Mutating a minibinder against a BadM/Rrf2 family regulator

The target is a BadM/Rrf2 family transcriptional regulator from unclassified Bacteroidota.

Target sequence: MLSNACKYAIRAMIYLASRQSEDVKVNIRDISAEVDSPEPFTAKIMQALSKQGFVSSLKGPTGGFYLETKQAETTLLEIVKAIDGTQVLDGCGLGLKTCSDAHPCPIHQEYSHVRQHFNDMLENNTIIGLAQAMHGSNSVLKNILTI

Starting binder: SEKEELLALLSSFSDEDLEEIYEELKELYEEGDFSEEIREFLRDMLEEMPYYLDFLKDDDDDDYFDEKEYKRLKKEAREYIAEMIAEFIERVSQ

Modelled complex:
């Protein structure tokens, strides 16, 4: 449902929010390692987020990425719209372009209910709220080794 | 090994060659008859490759990364593209 880029963008922003109180700039290598994503993929995602105002950056050897207070209050919905667009939020469950309340696909009503719940979850969660909820929990931002 | 030889060949490709391969893989995904596992691998490649390809075109090194860091990241992006292509070929050859 969410693209890989969107998933890693959300994970990266939550990580930056968790570091916000330290007033540090986080370099691309640290972000990549924390979310377990290739550095060039991560770098392109961070550039895109920065160009759209979701993250801030400082160039140079002591630079990196960080969130300002307003940026940490970003909802998941805002990020999903910016990266994946609105079609993931309002598209047909069977992929019919003409699907609507007037011309529904067979699962339209049930799918619309699920989609609304998904959209509500995205709107009701902020990056900083998720970072705070993770503190002291077993929540993760990357795959872990399970032996 | 065949994989090592393929990676060496891919490392010599131009950025335009890699973009053309991406477009061919898109067509192959639309039209190809693959196992579920291989189709999922190809889908993941097609989601990620545009980011690496676009990064190769990005010369905006003064905004986010210095010139040395951009060179390193572009080299890694090419290596990831080559690795994904080689892995795909290996999977379909089994």

Every structure and outcome here is a computed prediction, and none has been measured.

Round 1 applies E47M+Y52H+F65W to the starting binder, the first parent. Glu47 hydrogen-bonds to the backbone of target Asn4, Tyr52 rests on target Pro40 and Phe41, and Phe65 sits among target Ile28, Ala43, Gln47 and the target's own Phe65. The mutations greatly weaken predicted binding. Met47 loses the hydrogen bond and Trp65 loses target Gln47, while His52 keeps its partners and adds target Pro38. Any of the three could be responsible.

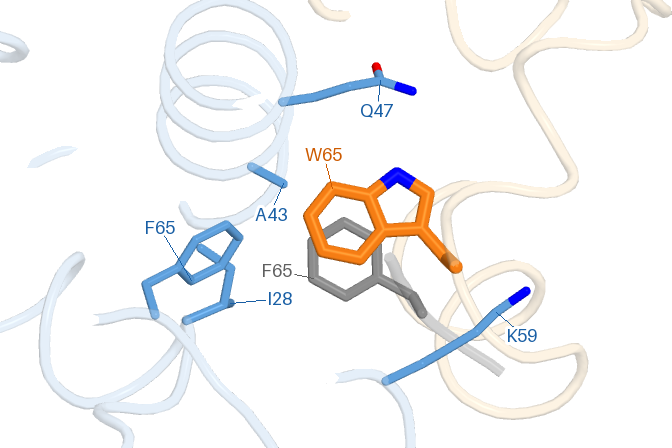
F65W beside target Ile28, Ala43, Gln47 and Phe65, with the old side chain gray, the new one orange and target residues blue. These views use one predicted model apiece and draw its polar contacts as dashes; a bond that most other predictions lack is treated as absent in the text.

Round 2 tries F65L+E69P+L73Q. Binder Phe65 occupies the site just described, while Glu69 and Leu73 lie by target Glu39. Predicted affinity, with the parent as reference, decreases sharply. No reliable complex emerges to inspect, but a proline in the binder's fourth helix and the loss of an aromatic ring are both plausible causes.

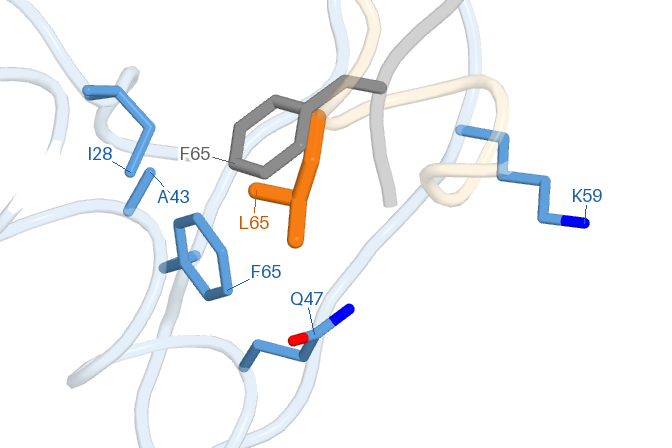
F65L with target Ile28, Ala43, Gln47 and Phe65.

Round 3 makes E48Q+D58H+D62S. Glu48 lies against target Phe41, Asp58 forms a salt bridge with target Lys44, and the backbone of Asp62 hydrogen-bonds to target Lys59. The modelled consequence for complex formation is a loss. Gln48 and Ser62 preserve their contacts, but His58 drops the bridge. Removing three acids opposite a lysine-rich surface may cost attraction.

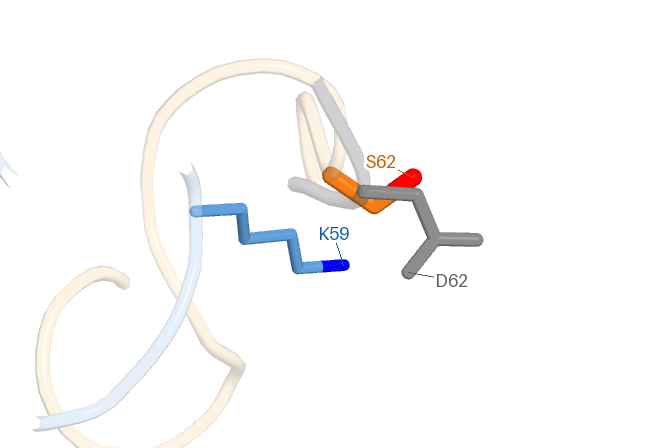
D62S near target Lys59.

Round 4 tests E48D+E76Q. Glu48 touches target Phe41, and Glu76 touches target Pro40 close to the like charge of target Glu39. As far as predicted binding goes, the pair is beneficial, and it becomes the parent. The shorter Asp48 keeps target Phe41 and gains a hydrogen bond to target Asn4, although binder Glu47 loses its own. Gln76 keeps target Pro40 without the repulsion. Either mutation could explain the gain.

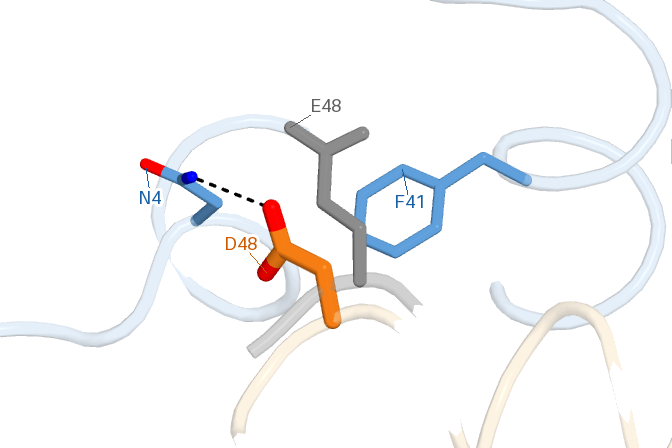
E48D with target Asn4 and Phe41.

Round 5 introduces Y52Q+D63N. Tyr52 covers target Pro40 and Phe41, whereas Asp63 only grazes target Ser57 and Lys59. The pair weakens predicted binding severely. Asn63 gains a hydrogen bond to target Lys59, but Gln52 hardly reaches either of its partners. A flexible amide probably cannot replace a broad ring on that nonpolar patch.

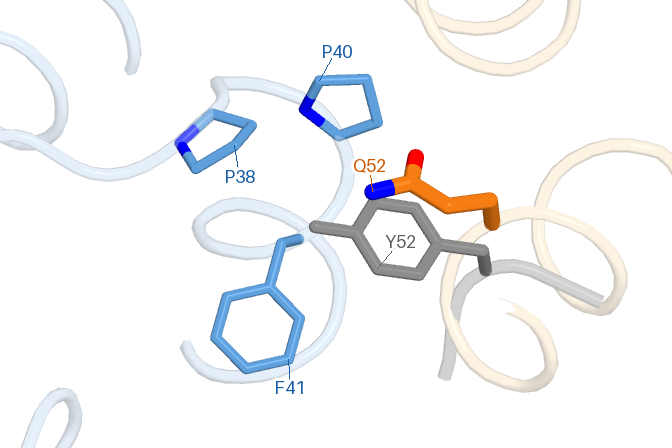
Y52Q facing target Pro38, Pro40 and Phe41.

Round 6 is E47P+D48T. Glu47 now rests on target Ser3, and Asp48 engages target Asn4 and Phe41. Computed affinity falls below the parent's. Pro47 makes no lasting contact, and Thr48 retains only target Phe41. The lost hydrogen bond may matter, and proline may also distort the binder's third helix.

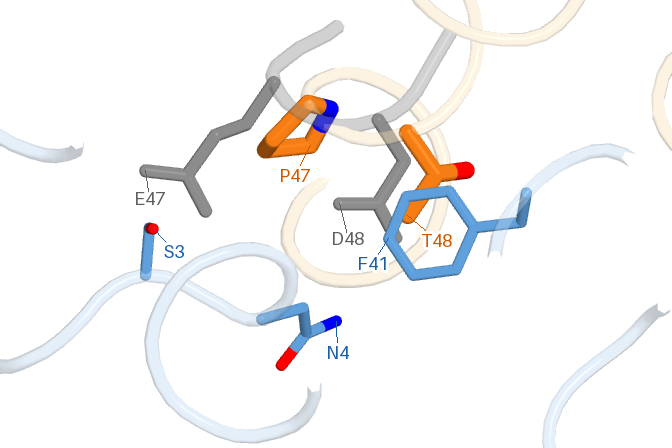
E47P+D48T beside target Ser3, Asn4 and Phe41.

Round 7 combines Y51P+F65T+A77R. Tyr51 nestles among target Ala5, Phe41, Lys44 and Ile45, binder Phe65 holds its site by target Ile28, and Ala77 meets target Pro40. The predicted result is a large loss. The complex cannot be modelled with confidence. Removing two rings, putting proline in a helix and crowding a small residue's place could each contribute.

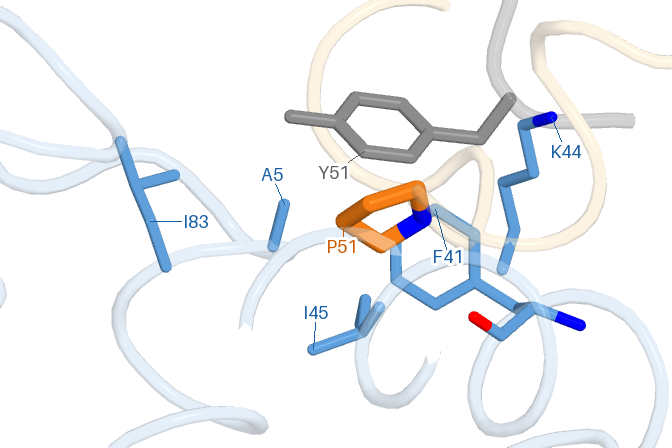
Y51P laid onto the parent's pose, with target Ala5, Phe41, Lys44 and Ile45.

Round 8 tries Y51F+D61Q+F65I. Binder Tyr51 and Phe65 sit as before, and Asp61 forms a salt bridge with target Lys59. For modelled binding, the set is detrimental. Phe51 keeps all the tyrosine's partners, but Ile65 reaches only target Ile28, and Gln61 trades its bridge for a hydrogen bond to target Lys44. The contacts point toward positions 61 and 65, without clearing position 51.

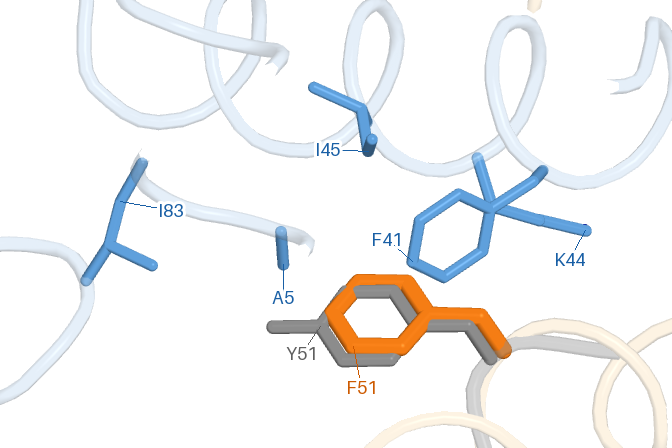
Y51F among target Ala5, Phe41, Lys44 and Ile45.

Round 9 applies D48A+D61Y+L73F. Asp48 bonds to target Asn4, Asp61 pairs with target Lys59, and Leu73 lies on target Glu39 and Pro40. These mutations strongly weaken predicted binding. Phe73 extends to target Ile28 and Ala43, but Ala48 and Tyr61 both disengage. The extra nonpolar contact apparently does not repay the lost polar bonds, and the larger ring may itself fit poorly.

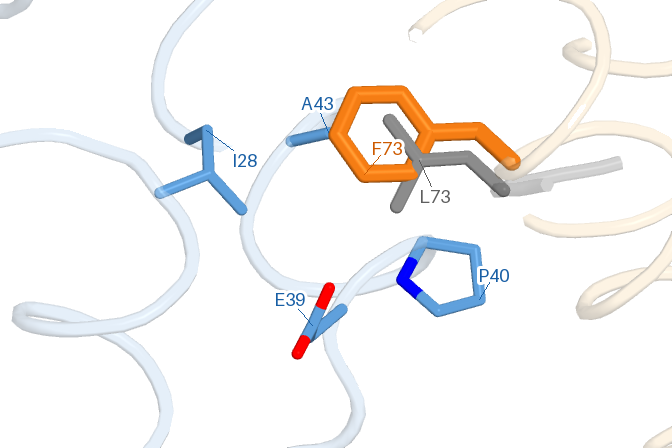
L73F with target Ile28, Glu39, Pro40 and Ala43.

Round 10 makes E23K+D62N. Glu23 has no stable contact with the target, and Asp62 bonds to target Lys59 through its backbone. Predicted affinity is roughly maintained, and the parent stays. Lys23 remains unengaged, and Asn62 only brushes target Gln47 and Lys59. The salt bridge to target Lys44 passes from binder Asp58 to Asp54, which suggests that these acids can stand in for each other.

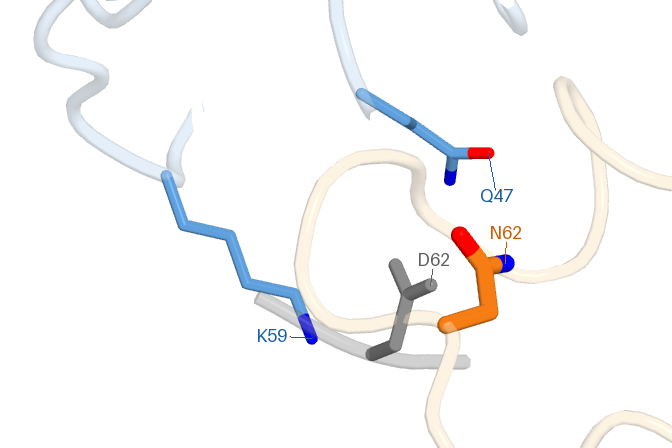
D62N near target Gln47 and Lys59.

Round 11 tests Y51Q+F55G+E69D. Tyr51 fills its site by target Phe41, Phe55 leans on target Ala43 and Lys44, and Glu69 sits near target Glu39. The computed effect on complex formation is a heavy loss. Gln51 keeps only target Phe41, Gly55 scarcely meets target Lys44, and Asp69 makes no contact. Stripping both rings from the third helix probably removes much buried surface, and glycine may loosen the helix.

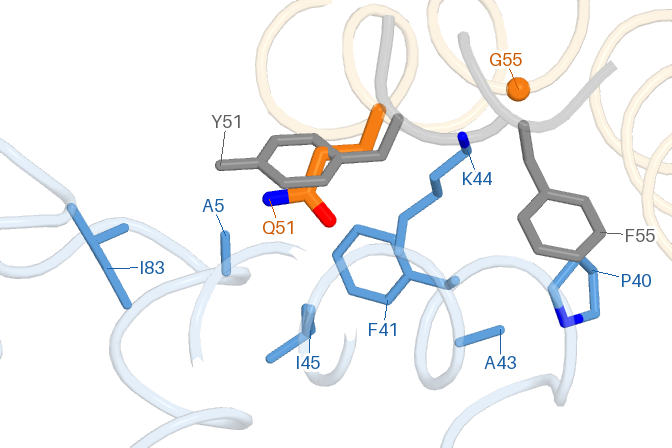
Y51Q+F55G opposite target Ala5, Phe41, Ala43, Lys44 and Ile45.

Round 12 introduces Y52H+R72I. Tyr52 covers target Pro40 and Phe41, while Arg72 forms a salt bridge with target Glu39 despite lying against target Arg29. In the prediction, the pair is highly detrimental. His52 keeps both partners, but Ile72 leaves the interface. The missing bridge is one likely cost. Histidine's smaller, more polar ring may be another, since it also appears in round 1.

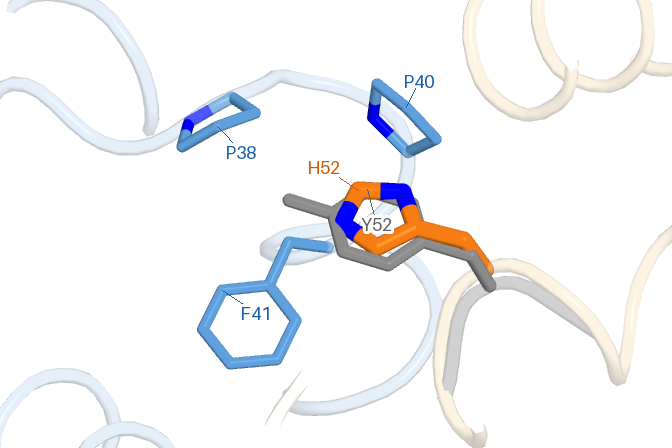
Y52H with target Pro38, Pro40 and Phe41.

Round 13 is E47R+D66M. Glu47 touches target Ser3, and Asp66 skims target Lys59. The mutations leave predicted binding about unchanged, so neither is kept. Arg47 adds a salt bridge to target Asp84 and a hydrogen bond to the backbone of target Met1, while Met66 is out of contact. New bonds need not bring a gain, perhaps because exposed polar groups already interact well with water.

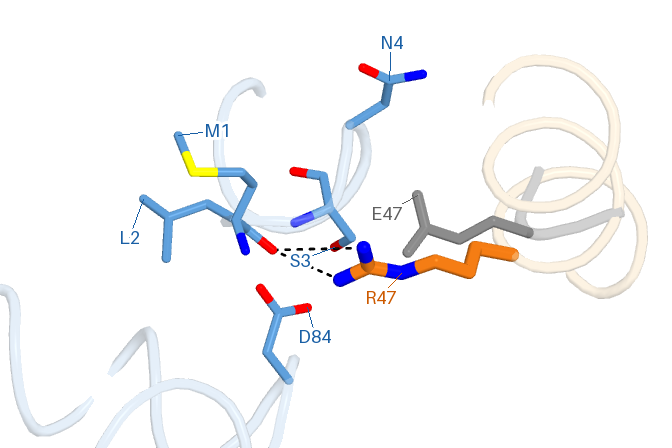
E47R beside target Met1, Ser3 and Asp84.

Round 14 combines D44E+F55L+F65Y. Asp44 has no steady partner, Phe55 leans on target Ala43 and Lys44, and binder Phe65 sits among target Ile28, Ala43, Gln47 and Phe65. Predicted affinity increases, and this variant becomes the parent. The longer Glu44 hydrogen-bonds to target Asn4, and Leu55 settles on target Pro40. Tyr65 gives up target Ile28 and Gln47, keeps its other partners and bonds to the backbone of target Ala43. Better reach and fit are plausible reasons, though the credit cannot yet be divided.

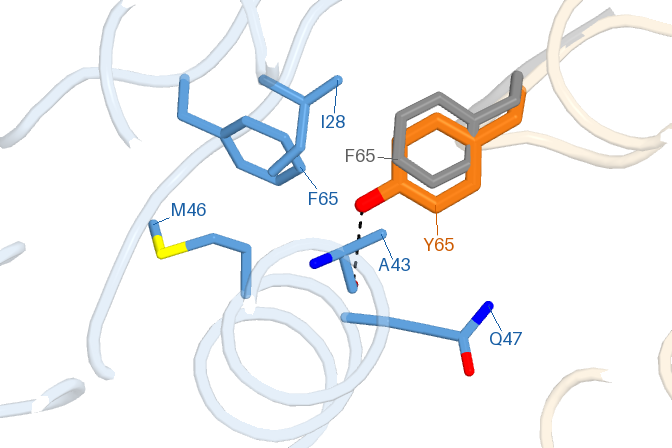
F65Y with target Ile28, Ala43, Gln47 and Phe65.

Round 15 tries D63E+Y65F+D66S. Asp63 and Asp66 both graze target Lys59, and Tyr65 bonds to target Ala43. The model shows essentially no difference in binding, and the parent is retained. Glu63 and Ser66 stay marginal, while binder Phe65 regains its original contacts without the hydrogen bond. The hydroxyl thus looks dispensable, hinting that the previous gain owes more to position 44 or 55.

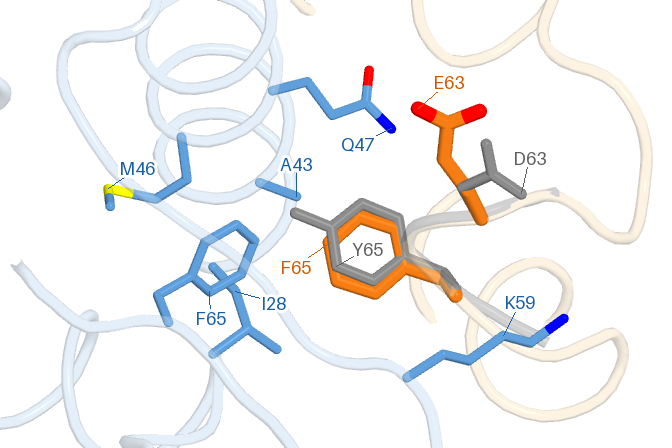
Y65F+D63E with target Ile28, Ala43, Gln47, Lys59 and Phe65.

Round 16 applies E44T+Y52D. Glu44 bonds to target Asn4, and Tyr52 covers target Pro40 and Phe41. For predicted binding, the pair is very detrimental. No trustworthy arrangement is found. Threonine is probably too short to make the bond, and aspartate would press a charge against a nonpolar patch.

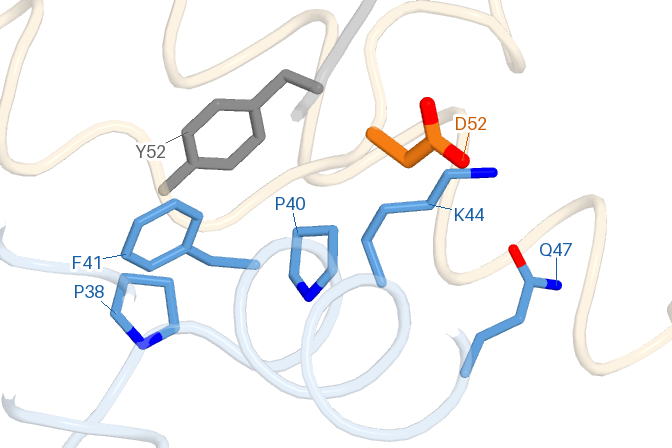
Y52D laid onto the parent's pose, with target Pro38, Pro40 and Phe41.

Round 17 makes E44S+D48S+L55N. Glu44 and Asp48 both hydrogen-bond to target Asn4, and Leu55 rests on target Pro40. The set weakens computed binding by a wide margin. Asn55 bonds to the backbone of target Pro40, but both serines lose their hydrogen bonds, and binder Asp58 and Asp61 lose their salt bridges. Serine likely lacks the reach that target Asn4 requires.

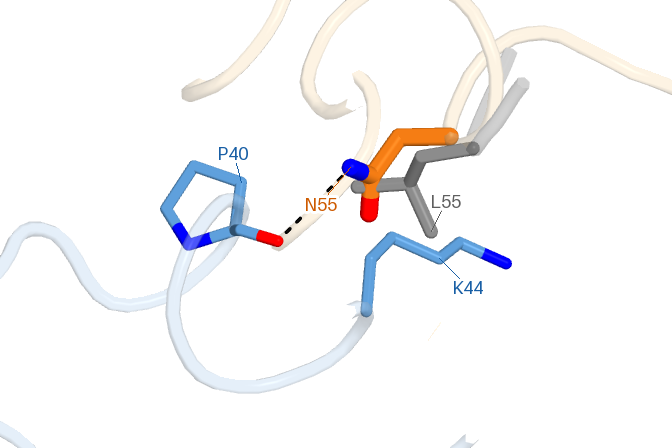
L55N beside target Pro40 and Lys44.

Round 18 tests D48L+Y64T+R72V. Asp48 bonds to target Asn4, and Arg72 pairs with target Glu39. Tyr64 spreads across target Gln47, Ser50, Lys51, Ser57 and Phe65, hydrogen-bonding to Ser50. Predicted affinity decreases relative to the parent. Leu48 keeps only target Phe41, Thr64 keeps only target Gln47 and Phe65, and Val72 disengages. Each mutation removes a polar bond, so all may share the cost.

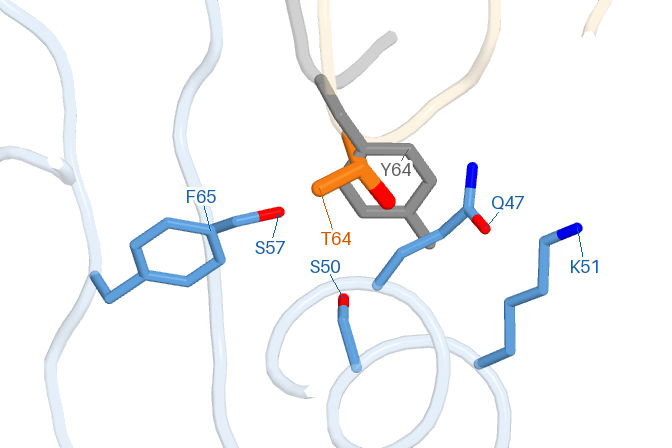
Y64T with target Gln47, Ser50, Lys51, Ser57 and Phe65.

The best design is the round 14 variant, carrying D44E+E48D+F55L+F65Y+E76Q, and it is predicted to bind far better than the starting binder.

Final binder: SEKEELLALLSSFSDEDLEEIYEELKELYEEGDFSEEIREFLREMLEDMPYYLDLLKDDDDDDYYDEKEYKRLKKQAREYIAEMIAEFIERVSQ

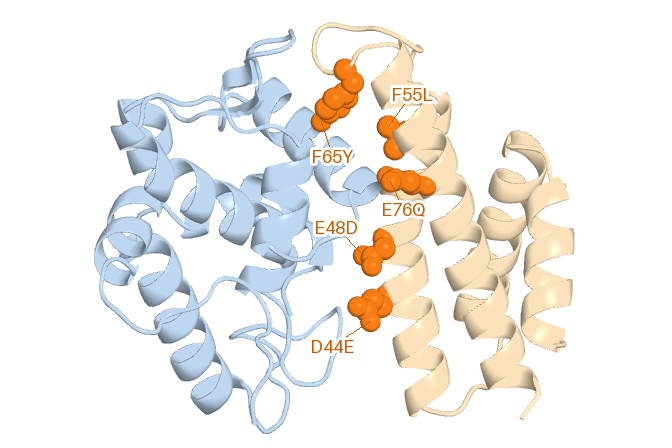
The whole final complex, with the target pale blue, the binder pale orange and side chains that differ from the start as orange spheres.

Because every round changes several residues, preferences at single positions remain inferences. The predictions favor a binder that covers the nonpolar surface around target Pro40 and Phe41, with tyrosines at binder positions 51 and 52, leucine at 55, and Ala77 and Tyr80 alongside. In the binder's loop, they favor tyrosine at 64 against target Ser50, and either phenylalanine or tyrosine at 65 against target Ala43 and Phe65.

Around those rings, the predictions favor polar side chains of suitable length and charge. Binder Glu44 and Asp48 both reach target Asn4, and acids at 58 and 61 meet target Lys44 and Lys59. Near target Glu39, the preferred combination is a positive Arg72 and a neutral Gln76. Binder positions 23, 47, 62, 63 and 66 tolerate some substitutions.

The predictions argue against replacing Tyr52, putting nonaromatic residues at 51, 64 or 65, or enlarging 65 to tryptophan. They also disfavor proline or glycine in the contacting helices, and giving up the charged side chains at binder positions 44, 48, 61 and 72.